# Changing an antibody Fv against cytidine deaminase

The target is cytidine deaminase from Eubacteriales: MTPEELIAAARKAQNNSYSPYSQFKVGAALLTDGGNIYTGVNVENASFGLTVCAERVAIFNAISNGEKDFSAIAITGDHKGYTYPCGACLQVLAEFSPQIKILLTDENDNYQEYYLKDLLPQLFSLENQEVNI

The starting Fv, with heavy (H:) and light (L:) chains each numbered sequentially: VH: EVQLQESGPSLVKPSQTLSLTCSVTGDSITKYLWNWIRKFPGNKLEYMGYIGKRGYTYYSPSLKSRISITRDTSKNQHYLQLNSVTSEDTATYYCASLKVSLEYLTEYWGQGTTLTVSS VL: DIVMTQSHKFMSTSVGHRVSITCKASQDISFLVAWYQQKPGQSPKLLIYWASYRNTGVPDRFTGSGSGTDFTLTISNVQSEDLADYFCQQMYNYPQTFGGGTKLEIK

Predicted starting complex, target first:
Amino acid sequence: MTPEELIAAARKAQNNSYSPYSQFKVGAALLTDGGNIYTGVNVENASFGLTVCAERVAIFNAISNGEKDFSAIAITGDHKGYTYPCGACLQVLAEFSPQIKILLTDENDNYQEYYLKDLLPQLFSLENQEVNI
Amino acid sequence: EVQLQESGPSLVKPSQTLSLTCSVTGDSITKYLWNWIRKFPGNKLEYMGYIGKRGYTYYSPSLKSRISITRDTSKNQHYLQLNSVTSEDTATYYCASLKVSLEYLTEYWGQGTTLTVSS
Amino acid sequence: DIVMTQSHKFMSTSVGHRVSITCKASQDISFLVAWYQQKPGQSPKLLIYWASYRNTGVPDRFTGSGSGTDFTLTISNVQSEDLADYFCQQMYNYPQTFGGGTKLEIK
Repeated sequence: MTPEELIAAARKAQNNSYSPYSQFKVGAALLTDGGNIYTGVNVENASFGLTVCAERVAIFNAISNGEKDFSAIAITGDHKGYTYPCGACLQVLAEFSPQIKILLTDENDNYQEYYLKDLLPQLFSLENQEVNI
Repeated sequence: EVQLQESGPSLVKPSQTLSLTCSVTGDSITKYLWNWIRKFPGNKLEYMGYIGKRGYTYYSPSLKSRISITRDTSKNQHYLQLNSVTSEDTATYYCASLKVSLEYLTEYWGQGTTLTVSS
Repeated sequence: DIVMTQSHKFMSTSVGHRVSITCKASQDISFLVAWYQQKPGQSPKLLIYWASYRNTGVPDRFTGSGSGTDFTLTISNVQSEDLADYFCQQMYNYPQTFGGGTKLEIK
């Protein structure tokens, strides 16, 4: 599967977004090590703390189907500019696949490739829990 | 480079427990999902289960009551245990890692080890 | 479990000919199929994944096609070294089940 094909899966899923409050549709497509693809969309709530991002929906879908190891995730949005995962989504990805490749896309499906560690080092400095023993 | 080698007995009696070892060199076993697959004398392949990068396991439903997959990260080994074997468990057993990534996959197989279950 | 059916257990051909090996899934699995070659005395080798993607080092005479439930591995310009068992495997869910295999014989 090419980066473009994983992005296309995320873009197709995006149409099912429930985003009445932000009007910002987000799609995600998660490639597992076993070779399957799980999609997700953002599901908003009037209480924003209950909103679930597309990335976490895709991850929870994969986990519910018994897959816990991931190789790549693509993230799409319908607004101008690149769509970035939030810190909560990065932390959830790190729980299962800290070496995952992340495809960030713009409105035209141009993409940038990152490893999670490229985005996560700033979050690790905030959590600072690594060394006890 | 990553290399896999299965080891264990070539003969086990009915009702006993089969125990096989997959020894891994060249990288840490915690970076890969490790599958067990067997090939029966009739040339059929069966997916048995896996142990994931973080130690979670999956077992095929047909084997779930009898199978256990474990690992020892300090020895860089993972293990297959199959209880209450019968002659239907006679097969060549493989350990393998198959990781699908963007535009490529990583594939490692052991040589396989043949087990016979016989009185 | 998803059942993968290879309807031909044996196929025979000659060097330079074209052969097609089929695999049918018991449900729609999209393009999530892999093809393996296993030569006598060797471990399985991945040829094709996601229905049509060749693994690194696989000759371009091996092509995969299909989607949904019906999948085909085609070997064009068959060579004597293509004598092997060929298996499909679904990648859709666990257990990632295999087809029954097709033994290719070269005359």

All structures and outcomes are computed rather than measured, with each effect judged by comparing predicted interfaces.

## Tryptophan in place of H:Tyr50, threonine in place of H:Leu102

Q: What follows from a larger ring in CDR-H2 and a smaller, polar residue in CDR-H3?

A: The pair is predicted to diminish binding greatly. Originally, H:Tyr50 hydrogen-bonds to the target's Gly66 backbone, while H:Leu102 rests against target Pro3, Leu6, Ala72 and Leu103. The variant cannot be placed reliably, so its contacts are unknown. The starting design remains the baseline.

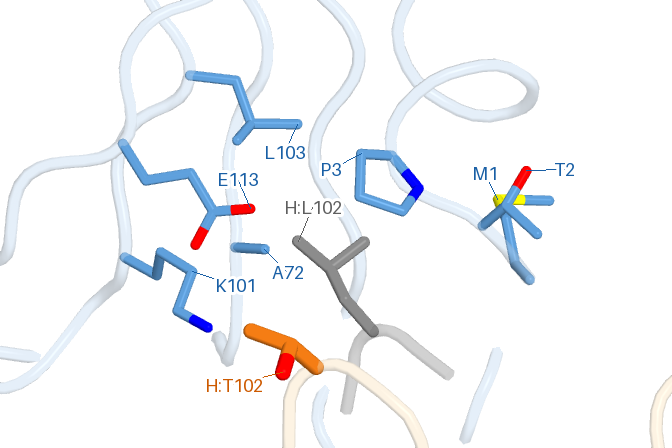
Threonine (orange) in place of H:Leu102 (gray), overlaid on the earlier pose, with target Pro3, Ala72 and Leu103 in blue. Dashes in these pictures mark polar contacts in a single prediction; the text follows the consensus of the predictions, so the two can differ.

## Phenylalanine in place of H:Leu33, isoleucine in place of H:Lys53

Q: How do these hydrophobic replacements in CDR-H1 and CDR-H2 fare?

A: They are computed to be strongly unfavorable, and the baseline stands. H:Leu33 only grazes target Asp69, but H:Lys53 contacts it and forms a salt bridge with target Asp33. No dependable pose emerges. Isoleucine cannot supply that charge pairing, which may contribute.

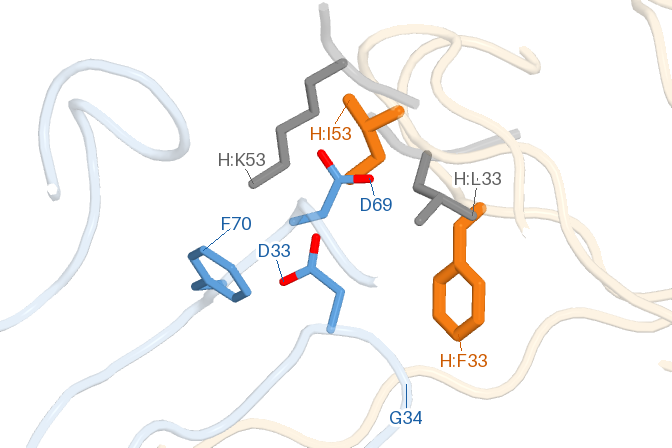
Isoleucine in place of H:Lys53 and phenylalanine in place of H:Leu33, with target Asp33 and Asp69.

## Arginine in place of H:Lys99, tyrosine in place of L:Met91

Q: What happens with bulkier side chains in both CDR3 loops?

A: This variant is predicted to diminish binding sharply and is dropped. H:Lys99 lies against target Asp33, and L:Met91 against target Gly35. Packing on glycine means approaching the backbone closely, so room may be scarce, though the new arrangement is uncertain.

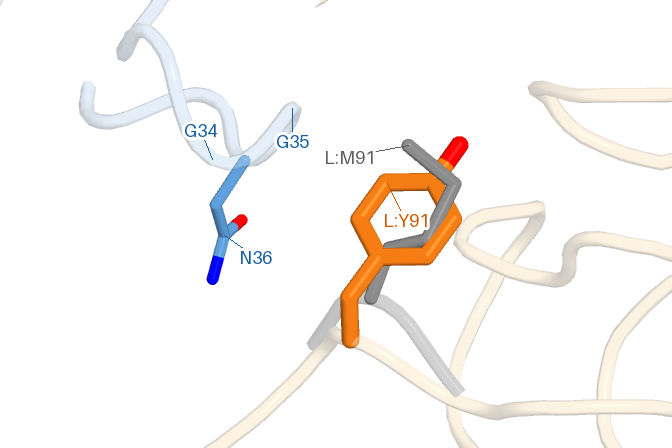
Tyrosine in place of L:Met91, overlaid on the earlier pose, with target Gly34, Gly35 and Asn36.

## Glutamate in place of H:Ser101, isoleucine in place of L:Ser30

Q: What comes of an acid in CDR-H3 and a hydrophobic residue in CDR-L1?

A: Together they are predicted to boost binding greatly, giving a new baseline. Direct contacts do not explain why: H:101 only brushes the target before and after, and L:30 makes no lasting contact.

Elsewhere, H:Arg54 switches its salt bridge from target Glu95 to Asp69 and gains a hydrogen bond to the target's Lys68 backbone. H:Leu33 takes over from H:Lys99 against target Asp33, and H:Lys53 loses its backbone hydrogen bond to target Asp69. The benefit may therefore be indirect.

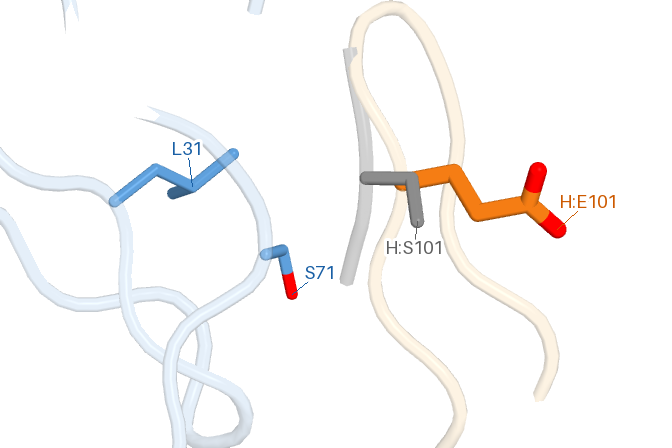
Glutamate in place of H:Ser101, with target Leu31 and Ser71.

## Asparagine in place of H:Leu33, lysine in place of H:Gly52

Q: How does added polarity in CDR-H1 and CDR-H2 play out?

A: The result is computed to be highly unfavorable, leaving the baseline unchanged. H:Leu33 had packed against target Asp33, while H:Gly52 had no steady partner. Lysine might crowd the loop where glycine fits, but there is no trustworthy pose to check.

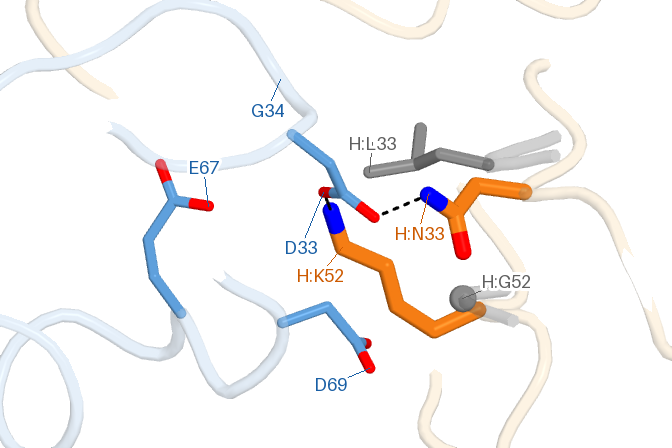
Asparagine in place of H:Leu33 and lysine in place of H:Gly52, with target Asp33, Glu67 and Asp69.

## Histidine in place of H:Val100, isoleucine in place of H:Glu101, leucine in place of L:Gln96

Q: What do these CDR3 changes do together?

A: They are predicted to diminish binding severely, and none is kept. In the baseline, H:Val100 nestles against target Leu31, Asp33 and Gly35, H:Glu101 skims target Leu31, and L:Gln96 hydrogen-bonds to the target's Gly34 backbone. The variant's placement is unresolved, but histidine may fit poorly, and leucine's side chain cannot hydrogen-bond.

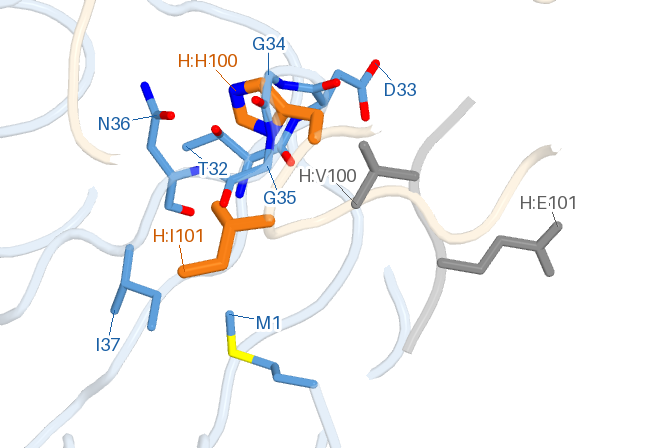
Histidine in place of H:Val100 and isoleucine in place of H:Glu101, overlaid on the earlier pose, with target Asp33, Gly34 and Gly35.

## Histidine in place of H:Arg54, phenylalanine in place of H:Tyr58, glutamine in place of H:Glu103

Q: What is the effect of removing charges and a hydroxyl across CDR-H2 and CDR-H3?

A: It is computed to be very unfavorable, so the baseline holds. H:Arg54 pairs with target Asp69 and hydrogen-bonds to the target backbone at Lys68 and Glu95. H:Glu103 contacts target Met1 and Pro3, while H:Tyr58 has no stable partner. No reliable complex is predicted, though histidine plausibly lacks arginine's reach and charge.

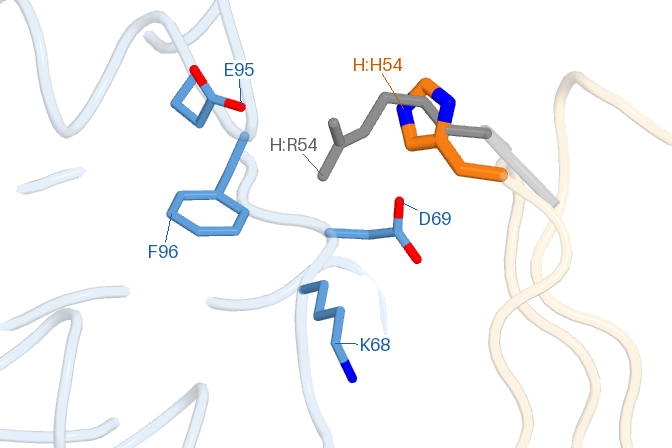
Histidine in place of H:Arg54, with target Lys68, Asp69, Glu95 and Phe96.

## Tyrosine in place of H:Lys53, histidine in place of H:Val100

Q: How do rings fare at these CDR-H2 and CDR-H3 positions?

A: Predicted to diminish binding markedly, they are discarded. The new contacts cannot be assigned, but tyrosine cannot reproduce lysine's salt bridge to target Asp33, and histidine may crowd valine's seat beside that same residue.

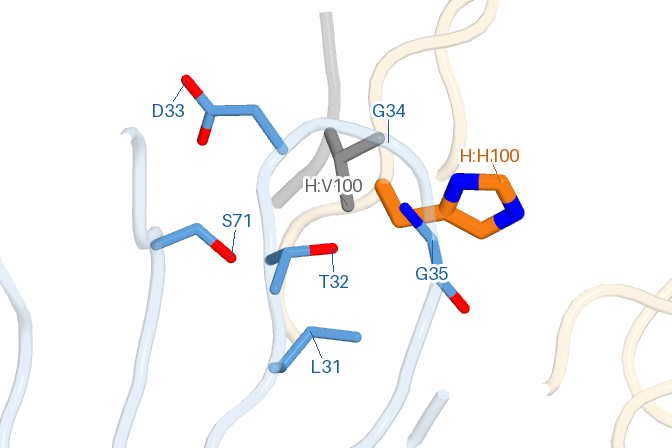
Histidine in place of H:Val100, with target Leu31, Asp33 and Gly35.

## Phenylalanine in place of H:Arg54, aspartate in place of H:Leu98

Q: What about an aromatic residue in CDR-H2 with an acid in CDR-H3?

A: The combination is computed to be strongly unfavorable and is set aside. Phenylalanine cannot make arginine's polar contacts around target Asp69. H:Leu98 sits against target Gly34, where an acid might be repelled by neighboring target Asp33. Without a credible pose, both explanations are tentative.

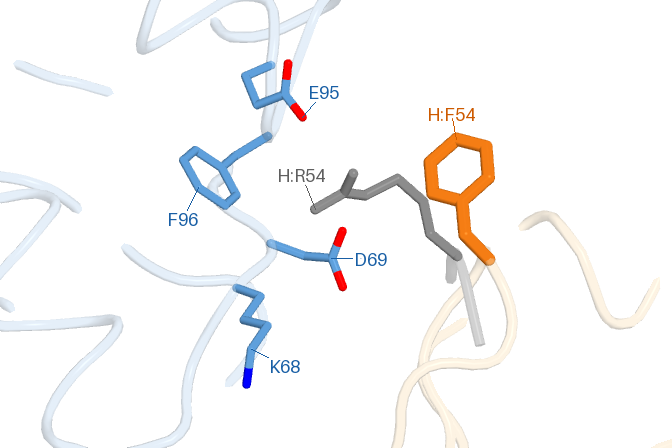
Phenylalanine in place of H:Arg54, overlaid on the earlier pose, with target Asp69 and Phe96.

## Tryptophan in place of H:Tyr50, isoleucine in place of H:Val100

Q: What do conservative enlargements in CDR-H2 and CDR-H3 bring?

A: They are predicted to diminish binding greatly, and the baseline stays. Tryptophan may disrupt tyrosine's hydrogen bond to the target's Gly66 backbone, or isoleucine may overfill the space by target Leu31, Asp33 and Gly35. The variant has no well-defined pose, and neither change is tested alone.

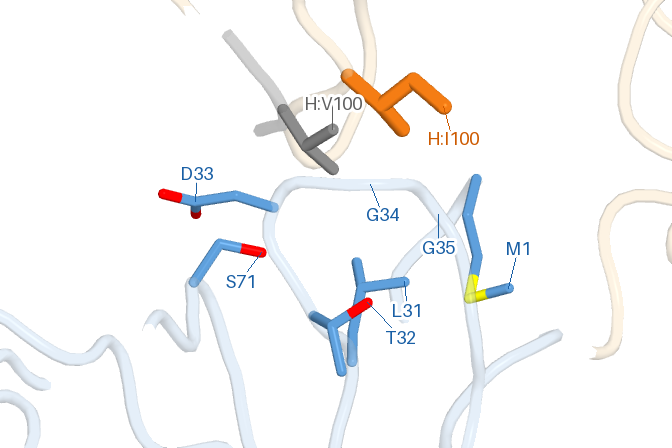
Isoleucine in place of H:Val100, with target Leu31, Asp33 and Gly35.

## Arginine in place of H:Leu33, histidine in place of L:Tyr53

Q: What results from a positive charge in CDR-H1 and a smaller ring in CDR-L2?

A: This pair is computed to be favorable and becomes the baseline. H:Arg33 keeps leucine's packing against target Asp33 and adds a salt bridge to target Glu67, which also gains a hydrogen bond from L:Tyr94. L:His53 retains contacts with target Met1 and Glu5 but loses the hydrogen bond to the target's Thr2 backbone. The new polar contacts plausibly outweigh that loss and a close approach of like charges, H:Glu103 and target Glu113.

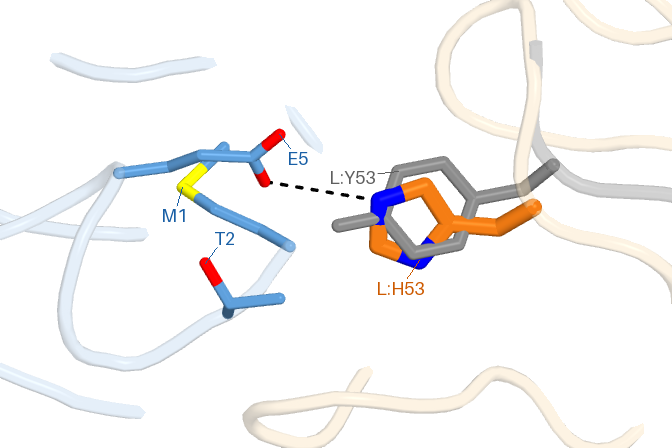
Histidine in place of L:Tyr53, with target Met1, Thr2 and Glu5.

## Aspartate in place of H:Glu101, alanine in place of H:Leu102, isoleucine in place of L:Tyr92

Q: How does the design respond to smaller CDR3 side chains?

A: The changes are predicted to boost binding, and all carry forward. H:Ala102 gives up leucine's packing against target Pro3, Ala72 and Leu103, stays against target Lys101, and gains a backbone-to-backbone hydrogen bond with target Met1. H:Glu103 now forms a salt bridge with target Lys101, although H:Val100 loses its backbone bond to target Ser71.

H:Asp101 remains peripheral, and L:Ile92 preserves the backbone bond to target Asn36. Alanine may let the loop settle differently, but its contribution is not isolated.

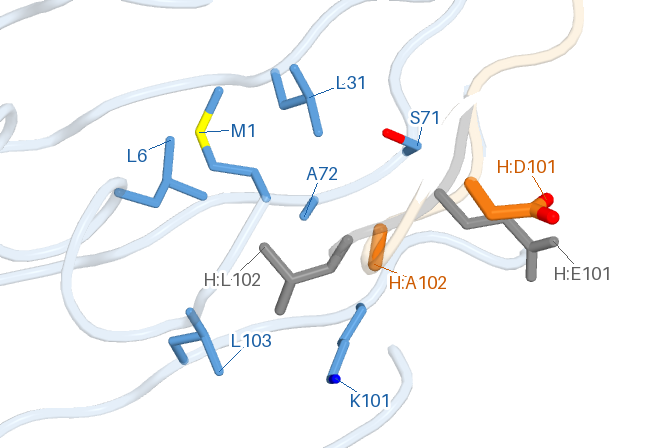
Alanine in place of H:Leu102 and aspartate in place of H:Glu101, with target Met1, Ala72 and Lys101.

## Lysine in place of H:Tyr50, leucine in place of H:Ala102

Q: What if leucine returns to CDR-H3 alongside a new lysine in CDR-H2?

A: The variant is computed to be highly unfavorable and is not adopted. H:Lys50 hydrogen-bonds to the target's Gly66 backbone, where tyrosine now makes only glancing contact. Leucine regains target Ala72 and Leu103 but loses the backbone bond to target Met1. Despite gains elsewhere, H:Arg54 loses packing against target Asp69, as does H:Leu98 against target Gly34, suggesting a costly shift.

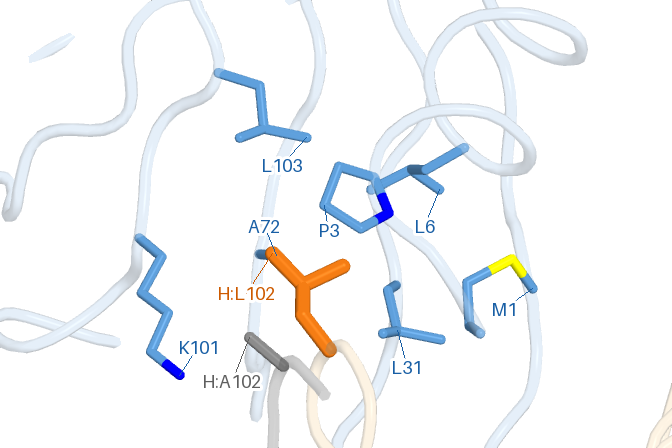
Leucine in place of H:Ala102, with target Met1, Ala72 and Leu103.

## Leucine in place of H:Ala102, glutamine in place of L:Asn93

Q: How does the same leucine fare with a longer amide in CDR-L3?

A: This pairing is predicted to diminish binding steeply, so the baseline remains. L:93 goes from no steady contact to merely brushing target Asn36. Leucine again trades the bond to target Met1 for hydrophobic packing, and the same H:Arg54 and H:Leu98 contacts disappear. The repetition points toward leucine without proving it responsible.

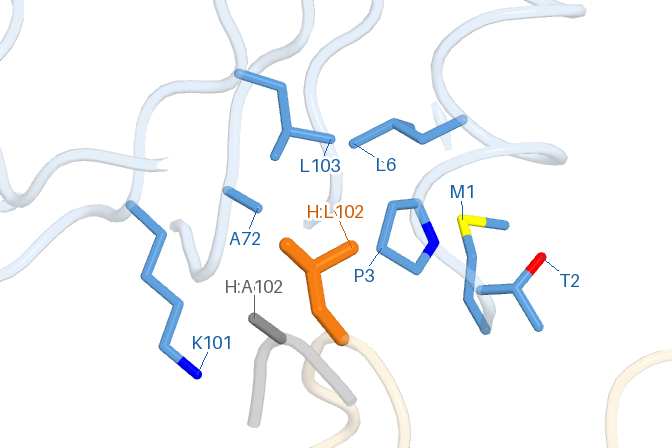
Leucine in place of H:Ala102, with target Met1, Lys101 and Leu103.

## Serine in place of H:Asp101, glutamine in place of H:Glu103

Q: What does neutralizing these CDR-H3 acids do?

A: It is computed to be strongly unfavorable, and neither change is retained. H:Gln103 keeps the backbone bond to target Met1 but loses the salt bridge to target Lys101. H:Ser101, like aspartate, only grazes target Leu31 and Ser71. Lost charge pairing is a likely contributor, alongside contacts lost by H:Arg54, H:Leu98 and L:Tyr94.

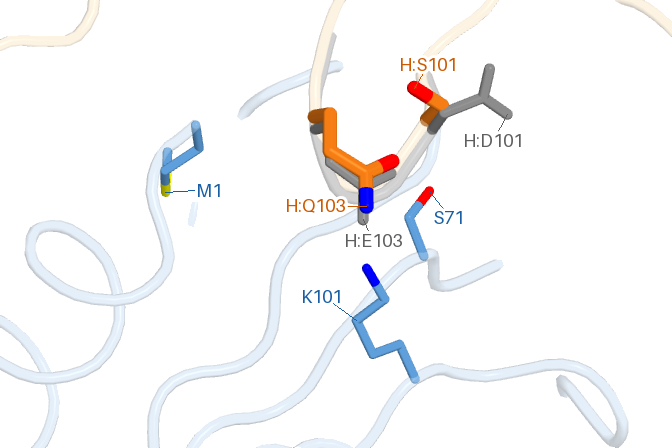
Glutamine in place of H:Glu103 and serine in place of H:Asp101, with target Met1, Ser71 and Lys101.

## What the predictions favor

The best design overall is: VH: EVQLQESGPSLVKPSQTLSLTCSVTGDSITKYRWNWIRKFPGNKLEYMGYIGKRGYTYYSPSLKSRISITRDTSKNQHYLQLNSVTSEDTATYYCASLKVDAEYLTEYWGQGTTLTVSS VL: DIVMTQSHKFMSTSVGHRVSITCKASQDIIFLVAWYQQKPGQSPKLLIYWASHRNTGVPDRFTGSGSGTDFTLTISNVQSEDLADYFCQQMINYPQTFGGGTKLEIK

It carries H:Arg33, H:Asp101, H:Ala102, L:Ile30, L:His53 and L:Ile92, which together are predicted to boost binding greatly over the start.

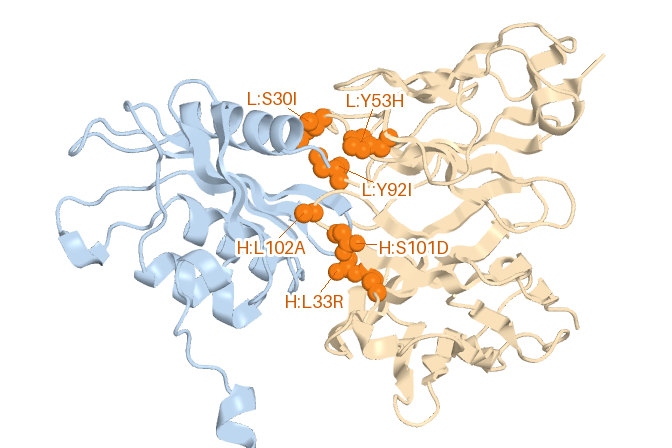
The final complex, with the target pale blue, the binder pale orange and side chains that differ from the start as orange spheres.

The predictions favor complementary charges: long basic side chains at H:33, H:53 and H:54 facing target Glu67, Asp33 and Asp69 respectively, and glutamate at H:103 facing target Lys101. An acid at H:101 is present in every improved variant, though its contacts do not explain why.

They also favor compact residues near the target backbone, with valine at H:100 and alanine at H:102. Around these, H:Leu98, L:Met91 and L:Gln96 engage target Gly34 and Gly35, while the rings of L:Phe31, L:Trp50 and L:His53 pack against target Met1.

The predictions argue against removing those charges, enlarging H:Val100, replacing H:Tyr50 or restoring leucine at H:102 for extra packing. Because every variant combines changes, these preferences for individual positions remain inferences.